# A minibinder against 4-hydroxybenzoate synthetase

The binder covers a patch of gammaproteobacterial 4-hydroxybenzoate synthetase where three stretches of chain meet: the amino-terminal segment, a helix bearing aromatic side chains, and a loop that leads into another helix. The 71-residue minibinder presents its first two helices to this surface. All structures here are computed, and every effect on binding is a prediction drawn from them, not a measurement.

Target sequence: MSINYESLLIADTKGPGLLKNWLEYQDSLTDKLKAITGNAELERLSQNWSIPNWWDKYVLCIPDKSILQREIVMKNQGIIYWYARSVIPQSCYALKPEFFNRLENESIRNLIFDESSVRRLPILCYPVDQLNLEFHWVKKYISAEYSQMWVRFTELVFQEKSSFYLVEILLPELENLL

Starting binder: QSAAYRFLFNLKDYAIRKGDDEIFELYMKLLKKFKSGKLDKIFTEEDLDEVMEILDENDEEKLKEFLKRFV

Each step makes substitutions in the binder and is compared with the best design so far, initially the starting sequence.

## The Leu131 loop and Trp54 helix of the target

Step 1 combines Tyr5→Ser, Ile16→Val, Leu31→Ala and Lys35→Ala, for a large predicted loss. Originally, Tyr5 and Leu31 lie against target Leu131, Ile16 meets target Leu133, and Lys35 forms a salt bridge with target Asp129. Every replacement is smaller, which plausibly strips away both packing and charge pairing, but the variant has no reliable docked model to confirm this.

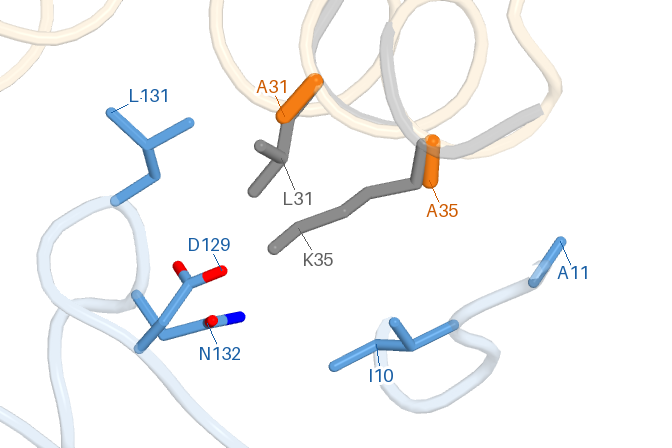
Lys35→Ala and Leu31→Ala near target Ile10, Asp129 and Leu131, overlaid on the earlier pose, with old side chains gray, new ones orange and target residues blue. In every panel, a dashed line is a polar contact in that particular model; some don't hold up in repeat predictions, and the text doesn't count them.

With Arg6→Glu, Phe24→His and Leu67→Ala in step 2, predicted affinity falls steeply. Only Phe24, on helix 2, has a steady target contact beforehand, against Trp54. Shortening Leu67 in helix 5 could disturb the binder's own fold, but the variant's placement is uncertain and the cause remains open.

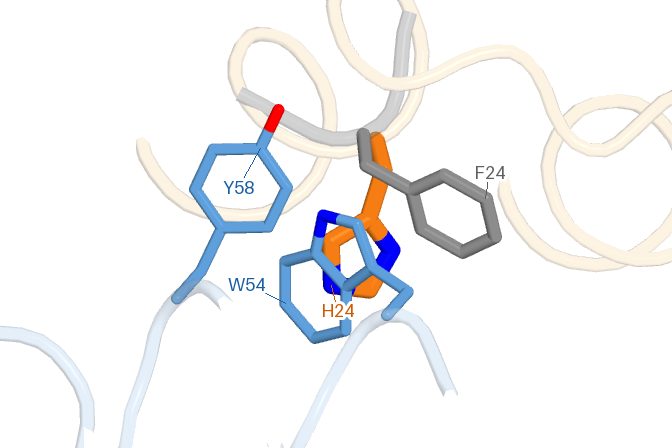
Phe24→His beside target Trp54 and Tyr58, superposed on the earlier pose.

Step 3 introduces Phe24→Leu, Glu25→Lys, Met28→Leu and Lys32→Glu and is predicted to bind much worse. Phe24 and Met28 normally cover target Trp54, Glu25 rests on target Tyr58, and Lys32 pairs with target Glu6. Reversing the charge at position 32 could turn attraction into repulsion, although no trustworthy pose emerges.

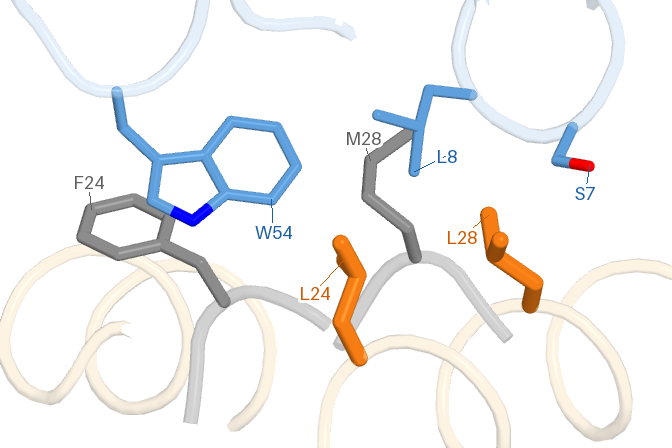
Met28→Leu and Phe24→Leu near target Ser7, Leu8 and Trp54.

## The Ile10 and Asp129 loops and their surroundings

Step 4 makes the single substitution Lys35→Arg, giving a large predicted gain. Lysine, on helix 2, touches target Ile10 and pairs with Asp129. Arginine keeps these interactions, reaches target Ala11, and hydrogen-bonds to the target's Ile10 backbone and Asn132. Its broad guanidinium group donates hydrogen bonds in several directions, which probably lets it tie the two loops together. Arg35 is carried forward.

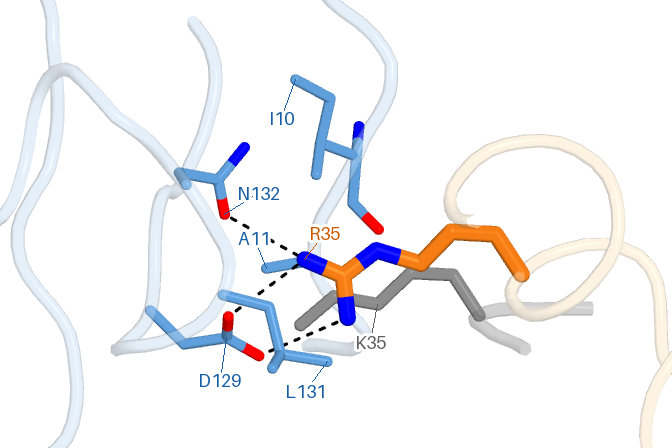
Lys35→Arg among target Ile10, Ala11, Asp129 and Asn132.

Arg6→Glu alone, in step 5, leaves predicted affinity essentially unchanged and is not kept. Neither side chain at this helix 1 position engages the target steadily, so its charge seems to matter little. This substitution is therefore unlikely to explain step 2 by itself.

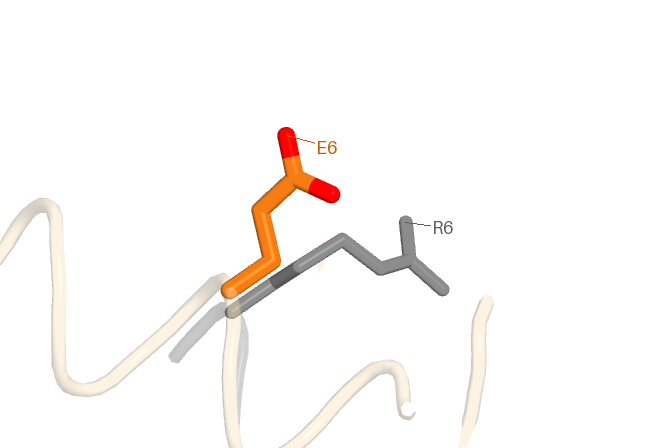
Arg6→Glu, with no target residue close enough to be drawn.

In step 6, Leu31→Trp, Lys32→Arg, Phe34→Ile and Arg35→His produce a large predicted loss. Leu31 and Phe34 had flanked target Leu131, and Lys32 had paired with target Glu6. Histidine is too short and usually too weakly charged to reproduce the Arg35 network, while tryptophan may crowd the loop. Both ideas are inferences, since the complex cannot be modeled with confidence.

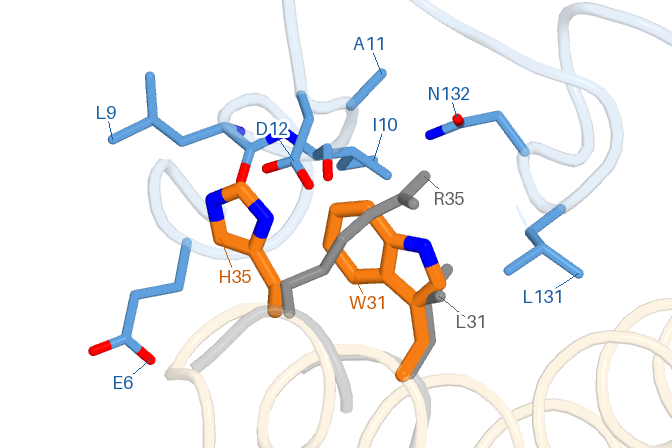
Arg35→His and Leu31→Trp near target Ile10, Ala11, Leu131 and Asn132, overlaid on the earlier pose.

## Between target Trp54 and His136

Step 7, Phe24→Trp, is predicted to bind worse. Both rings sit against target Trp54 and Leu133, so the extra bulk finds no new partner. Meanwhile, binder Asp21 loses a backbone hydrogen bond to Trp54, and Arg35 stops packing against target Ile10. The larger ring may shift the seating of helix 2.

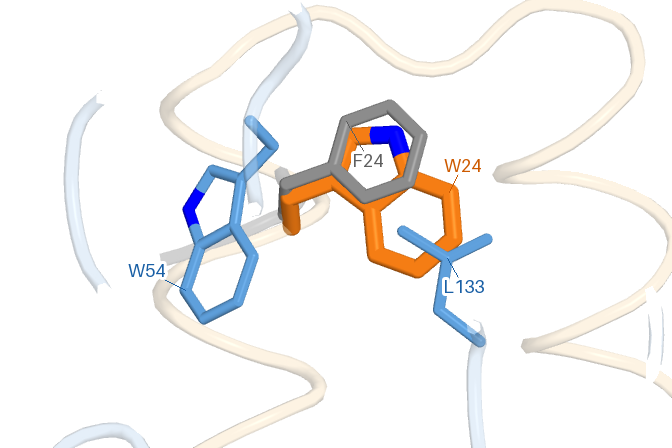
Phe24→Trp next to target Trp54 and Leu133.

Leu8→Arg, Ile16→Leu, Asp21→Met and Leu31→Ile make up step 8, and predicted affinity drops sharply. Beforehand, Leu8 grazes target Leu131, Leu31 presses against it, Ile16 contacts target Leu133 and His136, and Asp21 pairs with target Lys57. Methionine cannot keep that salt bridge, and arginine brings charge toward a nonpolar contact. Without a dependable pose, their effects cannot be separated.

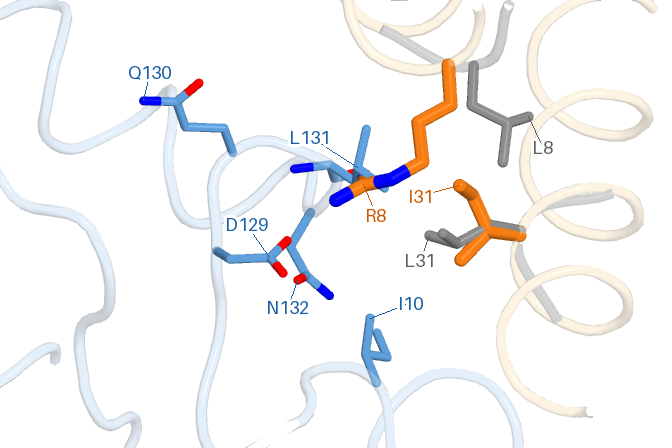
Leu8→Arg and Leu31→Ile around target Gln130, Leu131 and Asn132, superposed on the earlier pose.

Step 9 brings together Lys12→Ile, Glu25→Ser and Phe34→Tyr, for a predicted gain. On helix 1, Lys12 had contacted only target His136, including through a hydrogen bond. Isoleucine gives up that bond but nestles among target Leu131, Asn132, Leu133 and His136, a setting that appears to suit a nonpolar side chain. Ser25 hydrogen-bonds to target Trp54, which glutamate only brushed, and Tyr34 preserves the contact with Leu131. All three are retained, with their individual contributions unresolved.

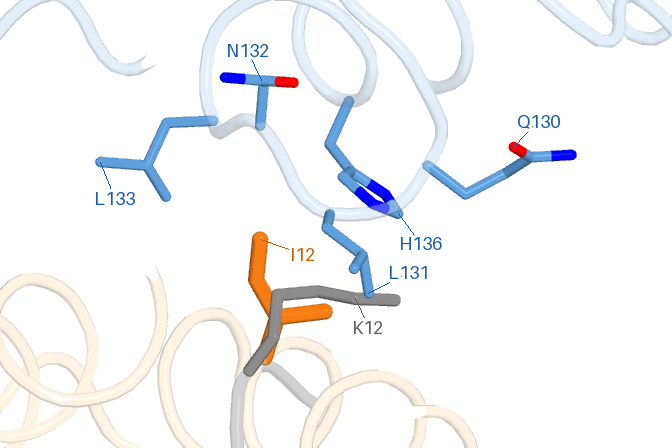
Lys12→Ile beside target Leu131, Asn132, Leu133 and His136.

## Around target Ser7, Leu9 and Trp54

Predicted affinity rises with step 10, comprising Phe9→Leu, Tyr14→Phe, Met28→His and Ser36→Lys. Binder Leu9 touches target Gln130 and Leu131, where phenylalanine had been reaching only Gln130. His28 keeps methionine's packing on target Leu9 and Trp54 and adds a hydrogen bond to the target's Ser7 backbone, as a polar ring can. Arg35 also gains a bond to the backbone of target Leu9, while positions 14 and 36 make no steady contact. The whole set enters the best design so far, and the benefit cannot be assigned to one member.

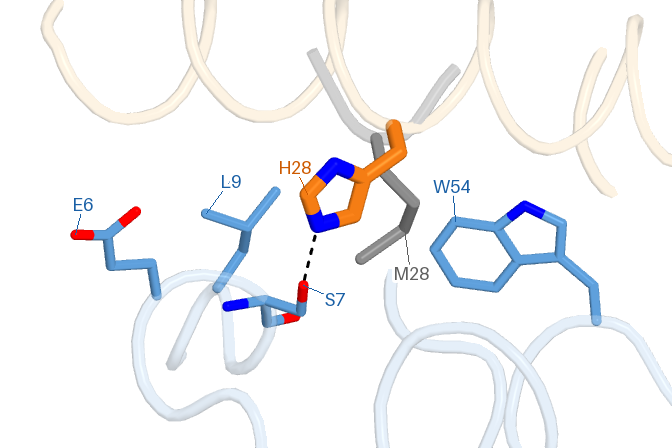
Met28→His near target Ser7, Leu9 and Trp54.

Step 11 tests Phe24→His, Ser25→Thr and His28→Asn, with no appreciable predicted change, and is not adopted. His24 holds target Trp54 but releases Leu133, Thr25 keeps the hydrogen bond to Trp54, and Asn28 loses target Ser7. New packing of binder Ile12 on target Asn132 and binder Asp21 on target Tyr58 may compensate. Histidine at position 24, also present in step 2, is thus tolerated in this setting.

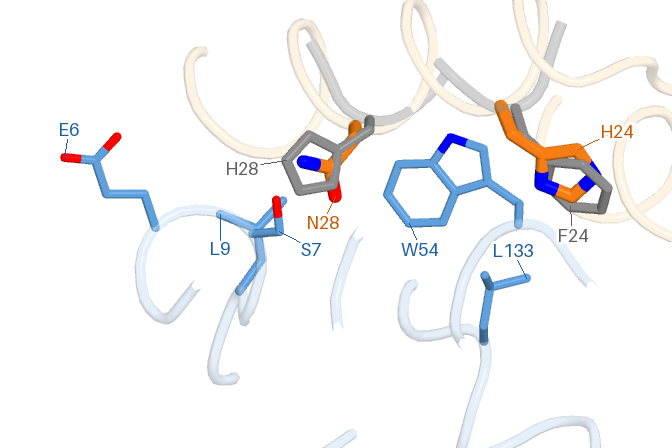
His28→Asn and Phe24→His with target Ser7, Leu9, Trp54 and Leu133.

The step 12 variant, carrying Ile12→Phe, Asp21→Leu and His28→Trp, is predicted to bind far worse. Trp28 reproduces the histidine's contacts, but Phe12 trades target Leu131 for Asn132, and Leu21 forfeits the salt bridge to target Lys57. Binder Leu8, Ile16 and Lys32 also lose packing, suggesting that the bulkier rings may prop the surfaces apart.

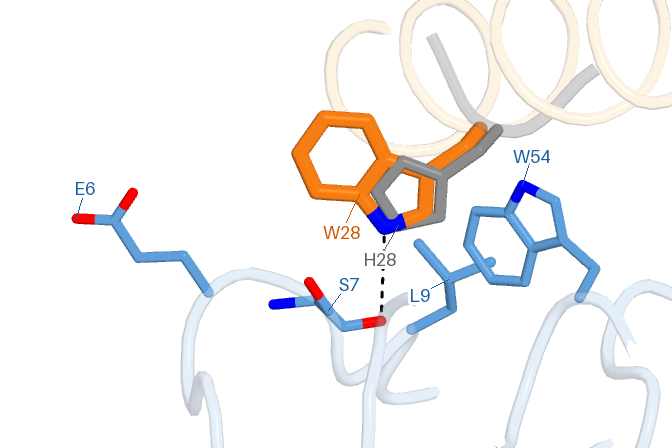
His28→Trp beside target Ser7, Leu9 and Trp54.

A large predicted loss follows Phe24→Val, Tyr27→Leu, His28→Lys and Tyr34→Phe in step 13. Valine offers target Trp54 less surface, leucine cannot replace the hydrogen bond from Tyr27 to the target's Leu131 backbone, and lysine removes the ring beside target Ser7. Phe34 is a less likely culprit, having served in earlier designs. The binding geometry is too uncertain to say more.

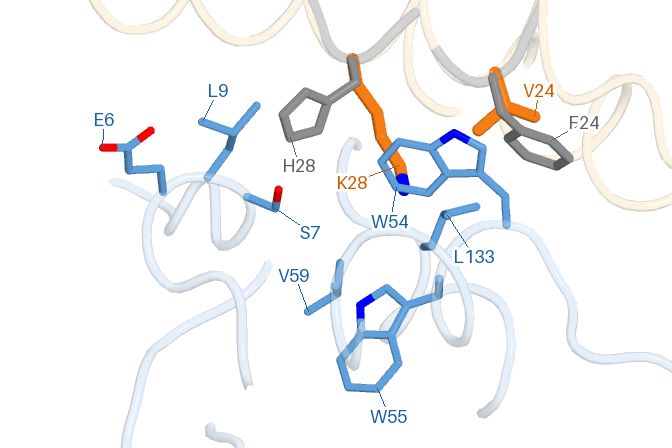
His28→Lys and Phe24→Val near target Ser7, Leu9, Trp54 and Leu133, overlaid on the earlier pose.

## Along binder helix 2, from target Asp129 to Lys57

Step 14 applies Leu9→Ile, Asp21→Val, Tyr27→Ile and Arg35→Pro, and predicted affinity falls substantially. Binder Leu9 is exchanged for an isomer, but the other substitutions remove the groups that bond to target Lys57, the Leu131 backbone and Asp129. Proline may also distort helix 2. No credible arrangement of the complex is obtained.

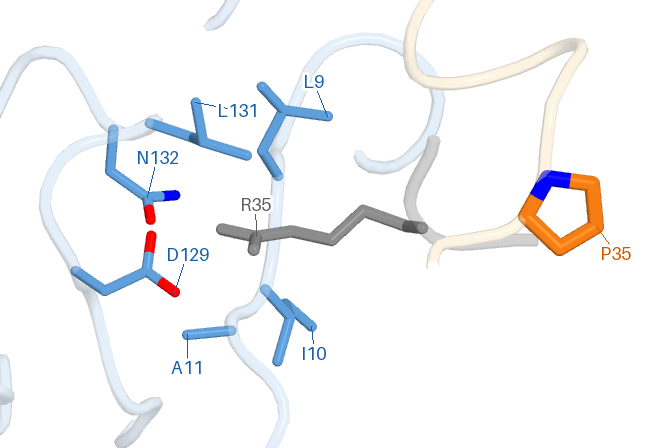
Arg35→Pro near target Leu9, Ile10, Asp129 and Asn132.

For Ser25→Trp in step 15, predicted binding stays about level, so serine remains. Tryptophan exchanges the hydrogen bond to target Trp54 for packing against Trp54 and Tyr58, while binder His28 loses its bond to the target's Ser7 backbone. The added aromatic surface seems only to offset the lost polar contacts.

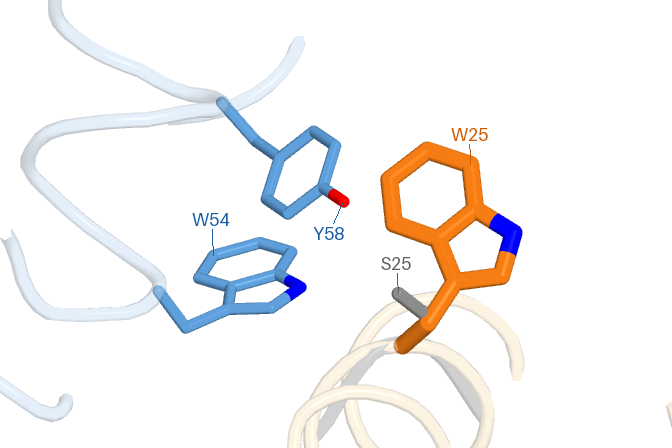
Ser25→Trp alongside target Trp54 and Tyr58.

Step 16 joins Leu8→Val, Asp21→Glu and Phe24→Asn, giving a large predicted loss. Val8 still meets target Leu131, and Glu21 keeps the Lys57 salt bridge while moving from target Trp54 to Tyr58. Asn24 retains Trp54, but both it and binder Ile16 lose target Leu133, and Arg35 loses target Leu9 and Ala11. Uncovering Leu133 may contribute, although step 11 shows that losing its contact with position 24 alone can be tolerated.

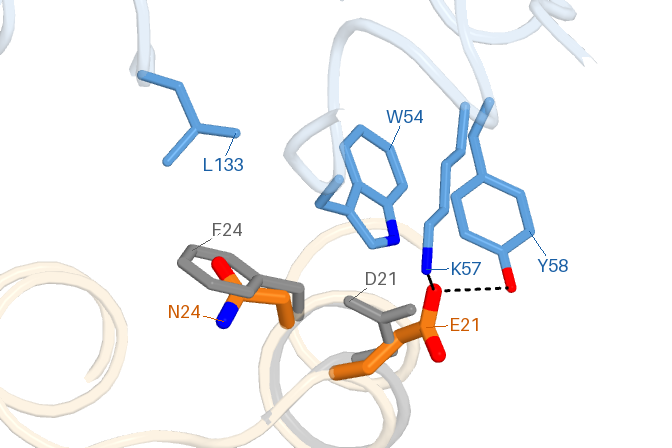
Asp21→Glu and Phe24→Asn among target Trp54, Lys57, Tyr58 and Leu133.

With Leu9→Phe, Ser25→Ile and Tyr27→Leu, step 17 is predicted to bind much worse. Phe9 keeps target Gln130 but not Leu131, Ile25 merely skims target Trp54, and Leu27 makes no lasting target contact. Binder Leu8 also slips off Leu131. Because earlier designs accommodate Phe9 and position 25 accepts varied side chains, the missing Tyr27 hydrogen bond is a plausible, though unisolated, cause.

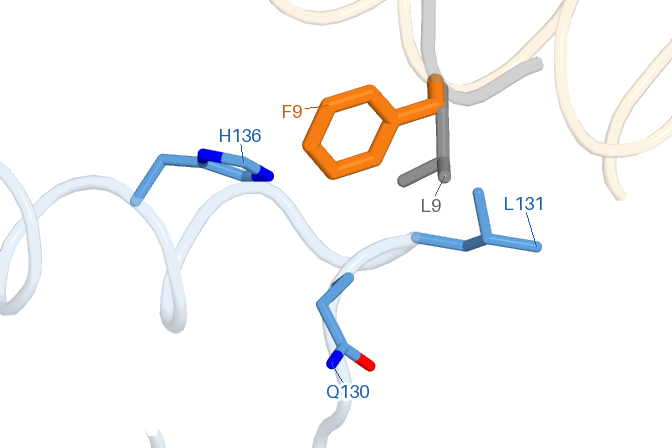
Leu9→Phe near target Gln130, Leu131 and His136.

## The interface as a whole

The best design overall comes from step 10 and accumulates the substitutions of steps 4, 9 and 10. Its interface is confidently modeled, and it is predicted to bind far better than the starting binder.

Final binder: QSAAYRFLLNLIDFAIRKGDDEIFSLYHKLLKKYRKGKLDKIFTEEDLDEVMEILDENDEEKLKEFLKRFV

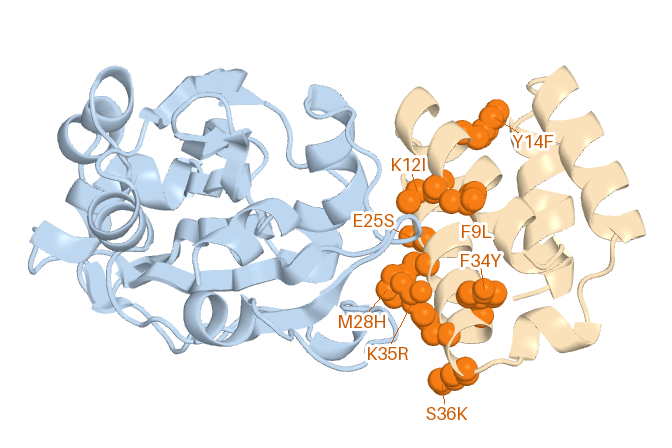
The final complex, with the target pale blue, the binder pale orange and side chains that differ from the start shown as orange spheres.

The predictions favor a nonpolar cradle for target Leu131, built from binder Tyr5, Leu8, Leu9, Ile12, Leu31 and Tyr34, with Ile12 and Ile16 extending over target Leu133 and His136. Against target Trp54 they favor moderately sized rings, Phe24 and His28, although His24 with Asn28 and Thr25 does about as well.

Polar anchors complete the fit. Arginine at binder position 35 has the clearest support, linking target Asp129 and Asn132 to the backbone of the Ile10 loop. Tyr27, bonded to the target's Leu131 backbone, and Asp21, paired with target Lys57, also look worth preserving. Every variant replacing either shows a large predicted loss, though always alongside other substitutions. Binder position 25 tolerates serine, threonine or tryptophan, and position 6 accepts either charge.

The predictions argue against tryptophan at position 24 and, less directly, against enlarging positions 12 and 28 together, shrinking several side chains around target Leu131, or exchanging the polar anchors for nonpolar residues.